# Mutating a minibinder against a Leuconostoc LytTR family transcriptional regulator

The binder covers a surface of the Leuconostoc LytTR family transcriptional regulator made up of an exposed strand, a neighbouring helix and the end of the chain. A 68-residue minibinder, it pairs its third strand with the exposed target strand.

Target sequence: MDIQIKIDKSIDEDNIMLTVKKMTPEYSKIIDQIQNISFKLIGLKDNQKYQLMNTQILKIFSVDKKVCAIREDKQAFWLSETLKELTVKLPNNFLRISHSEIVNADKIVSFELTFGGKLKIYLRSGEVTYSSRGYLQNIKEYFGI

Starting binder sequence: MRRFRLTGEIVDEETGRVYDRFSVEGPGSEIERRYDREREERLAALPDAPDYLRDPKVKYHIIYTPLN

Predicted complex (target, then binder):
Amino acid sequence: MDIQIKIDKSIDEDNIMLTVKKMTPEYSKIIDQIQNISFKLIGLKDNQKYQLMNTQILKIFSVDKKVCAIREDKQAFWLSETLKELTVKLPNNFLRISHSEIVNADKIVSFELTFGGKLKIYLRSGEVTYSSRGYLQNIKEYFGI
Amino acid sequence: MRRFRLTGEIVDEETGRVYDRFSVEGPGSEIERRYDREREERLAALPDAPDYLRDPKVKYHIIYTPLN
């Protein structure tokens, strides 16, 4: 394995490129660790603070002016940020899909354009959610469609 | 380039009748064009399908599945 490191102070954000002949479970774990290094999101549950990892989060939504993150294990954590703040702060795998919901696009299994133009989104957890028509382009841009 | 499978149905919404089901695969930059072409060819072979389904702007019942 050849490892190249370039230090370039002119870049806006750090980046990592992994070029492999095929994806393996070991490489997937490395990618997860890298994605989690720069991710800082604190959730509150039972009056305790938890650091939430990028790869653990399924979705983030607002209800009654409160913002909640759902992990893949279905546990819920209160966030102090607004969805507007999170849209700017979070990495690009977190997609705003409506006025009240952000999904982790890495957890999307498939999505369906339904009659009437709404997007039905199937998540890895088995959960189904819906995107507003106005957010369809965001989803397509993430997937390169 | 990420690849996709699009799975579509040609369905009359008033009756619920399904005239055809099909899939196409390809890179994300081409996948919708490939889907539209395949759908048009299949509709041409379906003279009994309602005319409104032949409008290329009528697009629903399409499932997008990212492929590795």

All structures and binding outcomes here are predicted by a model rather than measured. Each variant is made from, and compared with, the best design so far, called the template.

## 1. I31->M

Binder I31, in the first helix, only grazes target I145. With methionine there, the design is less likely to bind, by the model, and I31 stays. M31 finds no stable target contact; the branched isoleucine may better support the binder's own packing.

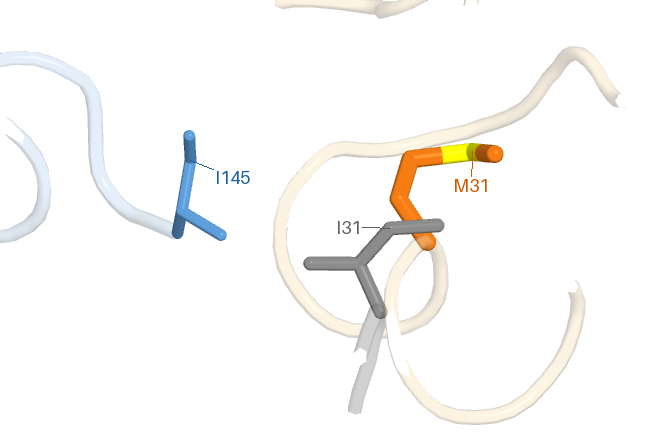
I31->M beside target I145, with the old side chain gray, the new one orange and target residues blue. Here and below, any dashes link polar atoms that lie close in one sampled model; some don't hold up in repeat predictions, and the text doesn't count them.

## 2. Y64->L

In the third strand, binder Y64 pairs its backbone with target F111 and packs against F111 and I145. The model finds the leucine variant far less likely to bind, so it is dropped. No reliable bound arrangement emerges. Leucine probably fills too little of the space the ring occupies.

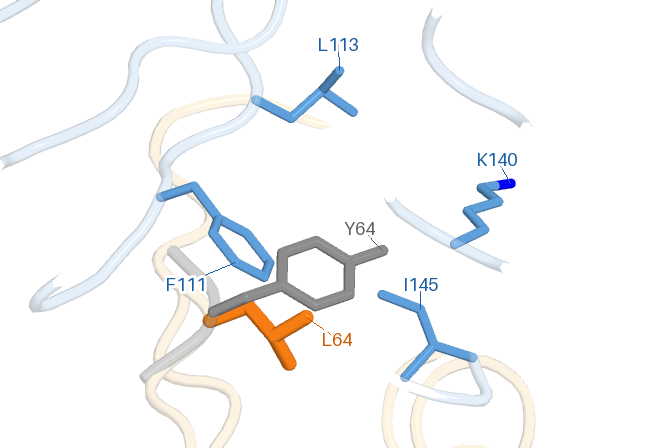
Y64->L with target F111, L113, K140 and I145.

## 3. I63->R

Binder I63, also in the third strand, rests on target E112. Arginine makes the design more likely to bind, by the model, and enters the template. R63 hydrogen-bonds to target S110 and lies against S110, E112 and Y122. Its long, positively charged side chain plausibly suits this polar, acidic patch.

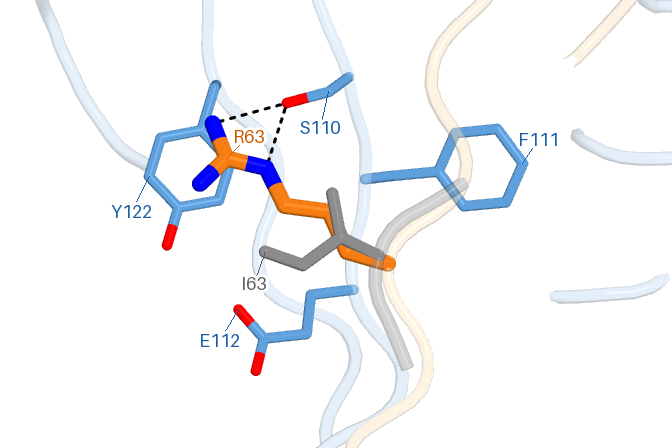
I63->R with target S110, F111, E112 and Y122.

## 4. G28->W

Binder G28 sits in a loop, brushing target G144 and I145. The tryptophan variant is predicted to be less likely to bind and is discarded. W28 packs against target I145, but contacts shift elsewhere: binder F4 trades target F143 for F111, and binder E32 loses its salt bridge to target K140. The bulky ring may displace the binder.

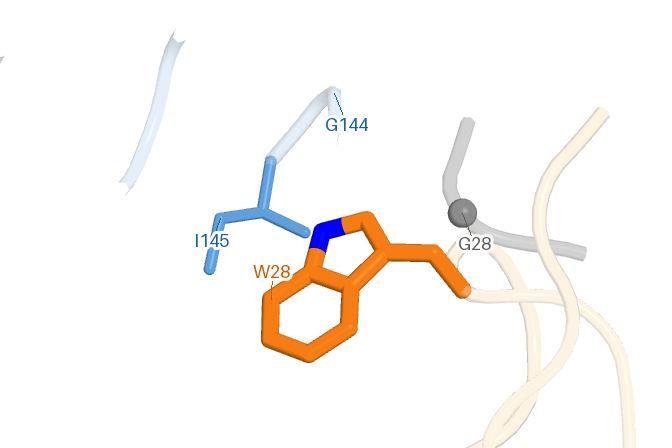
G28->W with target G144 and I145.

## 5. P66->L

Binder P66, late in the third strand, contacts target F143. By the model, the leucine variant is more likely to bind, and it becomes the template. L66 forms a backbone hydrogen bond with target V109, while binder R2 gains one to the backbone of target Y142. Proline lacks an amide hydrogen, so replacing it probably lets the strand pairing extend.

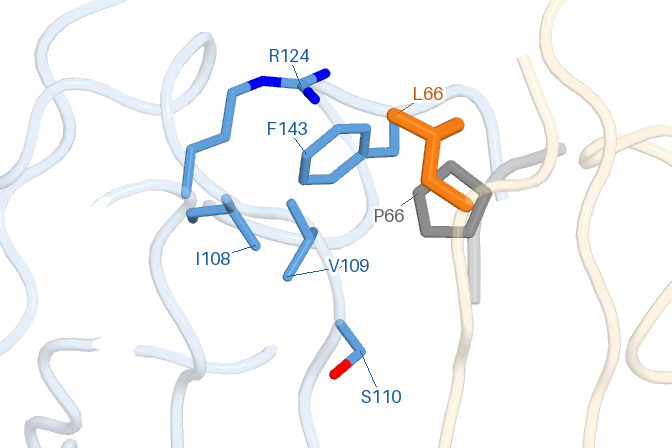
P66->L with target I108, V109, S110, R124 and F143.

## 6. G28->A and Y64->W

Binder G28 skims target G144 and I145, while binder Y64 now lies against target F111, K140 and I145. Together the mutations yield a design the model considers more likely to bind, and both carry forward.

W64 keeps the backbone pairing with target F111, adds a backbone hydrogen bond to S110, and packs against F111, L113, L136 and K140. Binder A28 covers target I145, which position 64 no longer touches. The larger ring may fill the space between the target's strand and helix more fully, although neither mutation is tested alone.

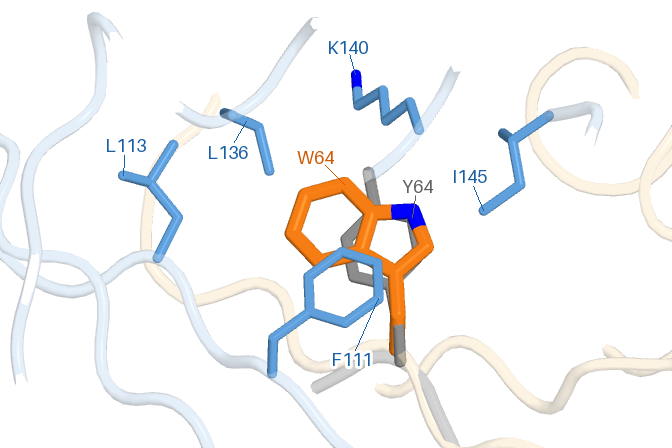
Y64->W with target F111, L113, L136, K140 and I145.

## 7. W64->M

Binder W64 spans target F111, L113, L136 and K140. Methionine leaves the design far less likely to bind in the prediction, and tryptophan stays. M64 keeps the backbone pairing and touches target F111 and I145, but misses L113, L136 and K140. A flexible hydrophobic chain seems a poor substitute for a broad ring.

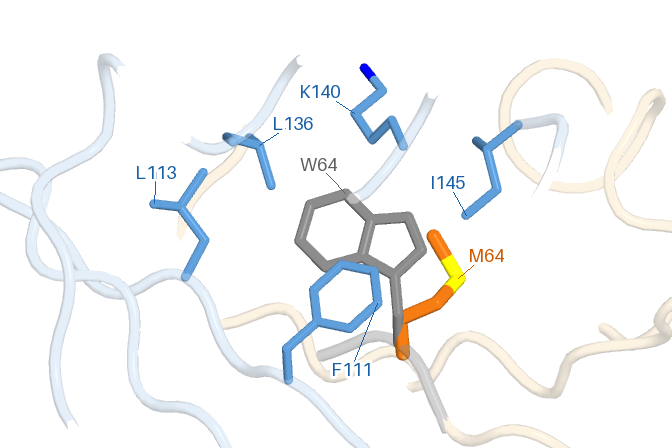
W64->M with target F111, L113, L136, K140 and I145.

## 8. R2->S and A28->V

Both positions lie in binder loops: R2 rests on target Y142 and F143 and hydrogen-bonds to the Y142 backbone, while A28 meets target I145. This variant is far less likely to bind, by the model, and neither mutation is kept. S2 scarcely reaches target F143. V28 contacts target G144 and I145, and binder F4 loses I145. Lost arginine contacts, crowding by valine, or both could be responsible.

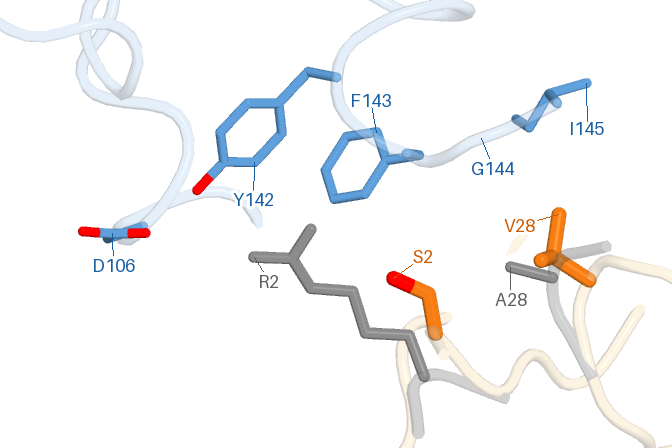
R2->S and A28->V with target D106, Y142, F143, G144 and I145.

## 9. R63->K

Binder R63 hydrogen-bonds to target S110 and lies along E112 and Y122. The model rates the lysine variant about as likely to bind, so the template stands. K63 retains the packing, though hydrogen bonds from binder positions 63 to 65 to target S110 disappear. Length and positive charge may matter more than those bonds.

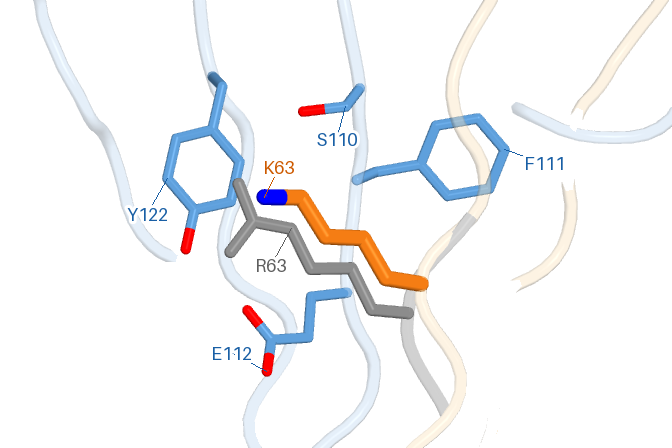
R63->K with target S110, F111, E112 and Y122.

## 10. E32->S

From the first helix, binder E32 forms a salt bridge with target K140 and touches I145. Serine leaves the predicted likelihood of binding essentially unchanged and is not adopted. S32 hardly reaches either residue. The salt bridge apparently contributes little, as is common where water competes for charged groups.

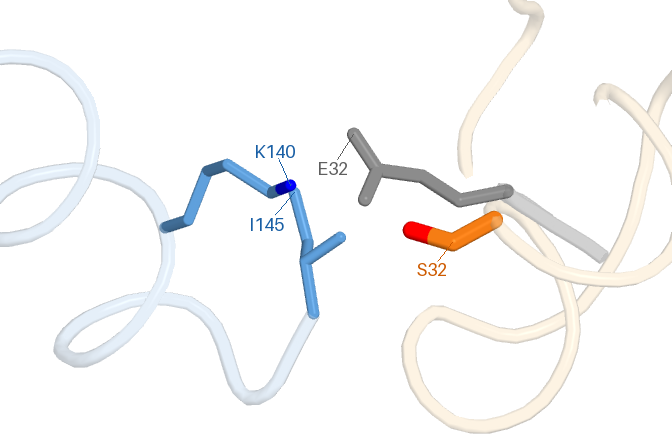
E32->S with target K140 and I145.

## 11. F4->Y and K59->R

Binder F4, in the first strand, sits against target F143 and I145; binder K59, in a loop, makes a backbone hydrogen bond to target R133. The pair makes binding less likely, by the model, and is set aside.

Y4 adds a hydrogen bond to the target F143 backbone, but binder R2 loses its bond to Y142 and its packing on F143. R59 keeps its backbone bond while bringing positive charge near target K140. Either displacement of R2 or charge repulsion could explain the decline.

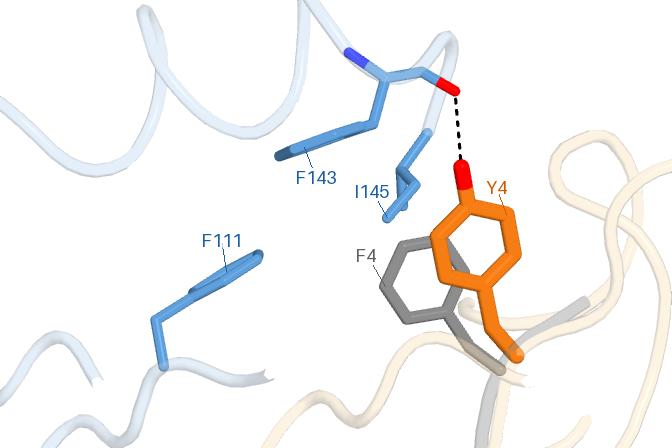
F4->Y with target F111, F143 and I145.

## 12. K59->H

Binder K59 engages target R133 through a backbone hydrogen bond. With histidine, the modelled design is about equally likely to bind, and lysine remains. H59 only brushes target L113 and R133, suggesting that the bond is dispensable.

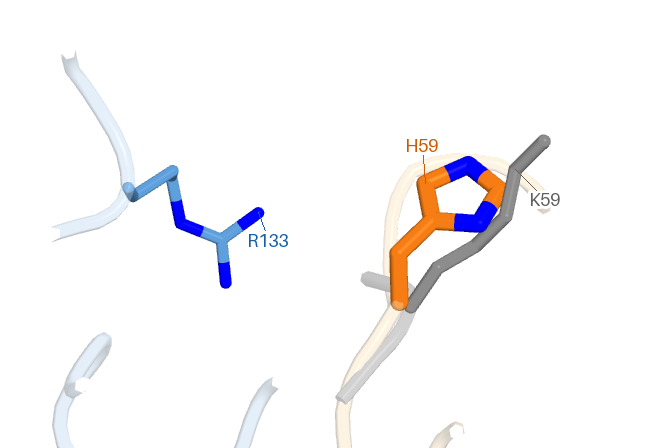
K59->H with target R133.

## 13. Y60->F

Binder loop residue Y60 lies against target L113, T114 and G117. Removing its hydroxyl makes binding neither clearly more nor less likely, by the model, and the template keeps tyrosine. F60 rests on target R133 instead, so the ring may have comparably useful alternative placements.

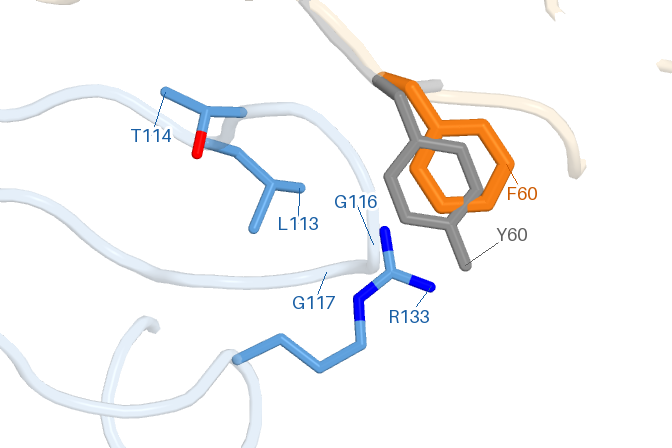
Y60->F with target L113, T114, G116, G117 and R133.

## 14. F4->E and L66->V

Binder F4 covers target F143 and I145, and binder L66 pairs with the backbone of target V109. The model judges the double mutant far less likely to bind, and it is dropped. It cannot be placed reliably on the target, leaving no contacts to interpret. A charge beside hydrophobic residues is a plausible cause, but valine may also contribute.

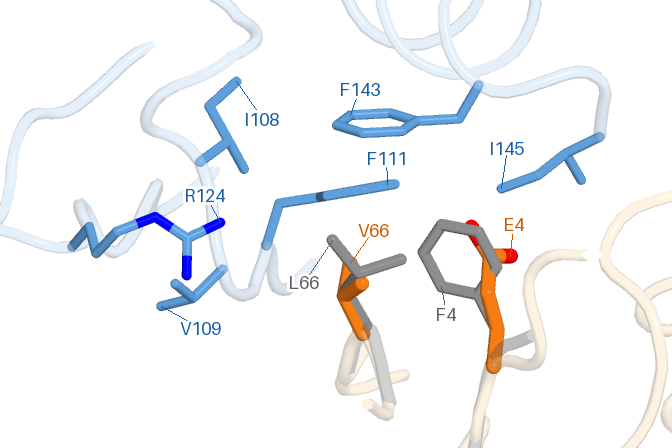
F4->E and L66->V laid onto the template's pose, with target I108, V109, F111, R124, F143 and I145.

## 15. F4->L

Here binder F4, which contacts target F143 and I145, changes alone. Binding is predicted to be about as likely as before, and phenylalanine stays. L4 keeps target I145 but not F143, while binder L66 picks up target I108. Hydrophobic character seems sufficient here, even without a ring.

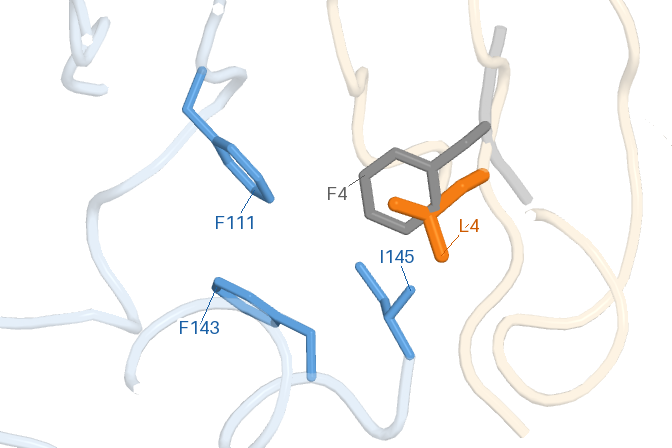
F4->L with target F111, F143 and I145.

## 16. W64->I

Isoleucine replaces the binder ring that touches target F111, L113, L136 and K140. By the model, the result is far less likely to bind, and the template is unchanged. I64 preserves the backbone pairing but packs only against target F111. Like leucine and methionine, it probably lacks the breadth to fill this site.

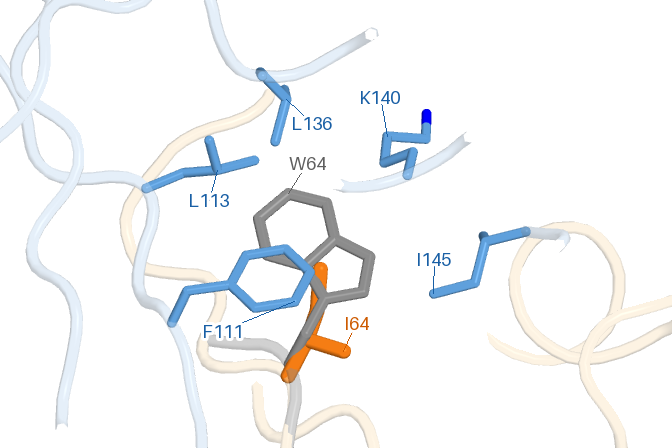
W64->I with target F111, L113, L136, K140 and I145.

## The resulting design and what the target favors

The best design carries G28->A, I63->R, Y64->W and P66->L. By the model, it is far more likely to bind than the starting design, and its interface is predicted with confidence.

Final binder sequence: MRRFRLTGEIVDEETGRVYDRFSVEGPASEIERRYDREREERLAALPDAPDYLRDPKVKYHIRWTLLN

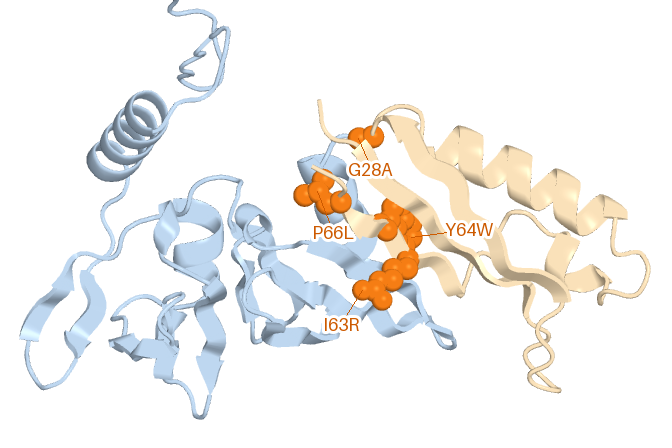
The whole final complex, with the target pale blue, the binder pale orange and side chains that differ from the start as orange spheres.

The predictions favor a binder strand, positions 61 to 66, whose backbone pairs with target L113, F111 and V109, with leucine preferred over proline at 66. Binder position 64 calls for a large aromatic side chain; tryptophan reaches target F111, L113, L136 and K140. Position 63 does best with a long, positive side chain over target E112 and Y122.

Around target Y142 to I145, the favored binder has a hydrophobic residue at 4, with arginine at 2 and alanine at 28, though the last two are not assessed in isolation. Binder positions 32, 59 and 60 tolerate the single mutations tried. The predictions argue against aliphatic residues at 64, tryptophan at 28 and methionine at 31 and, less certainly, against a negative charge at 4 or a short side chain at 2.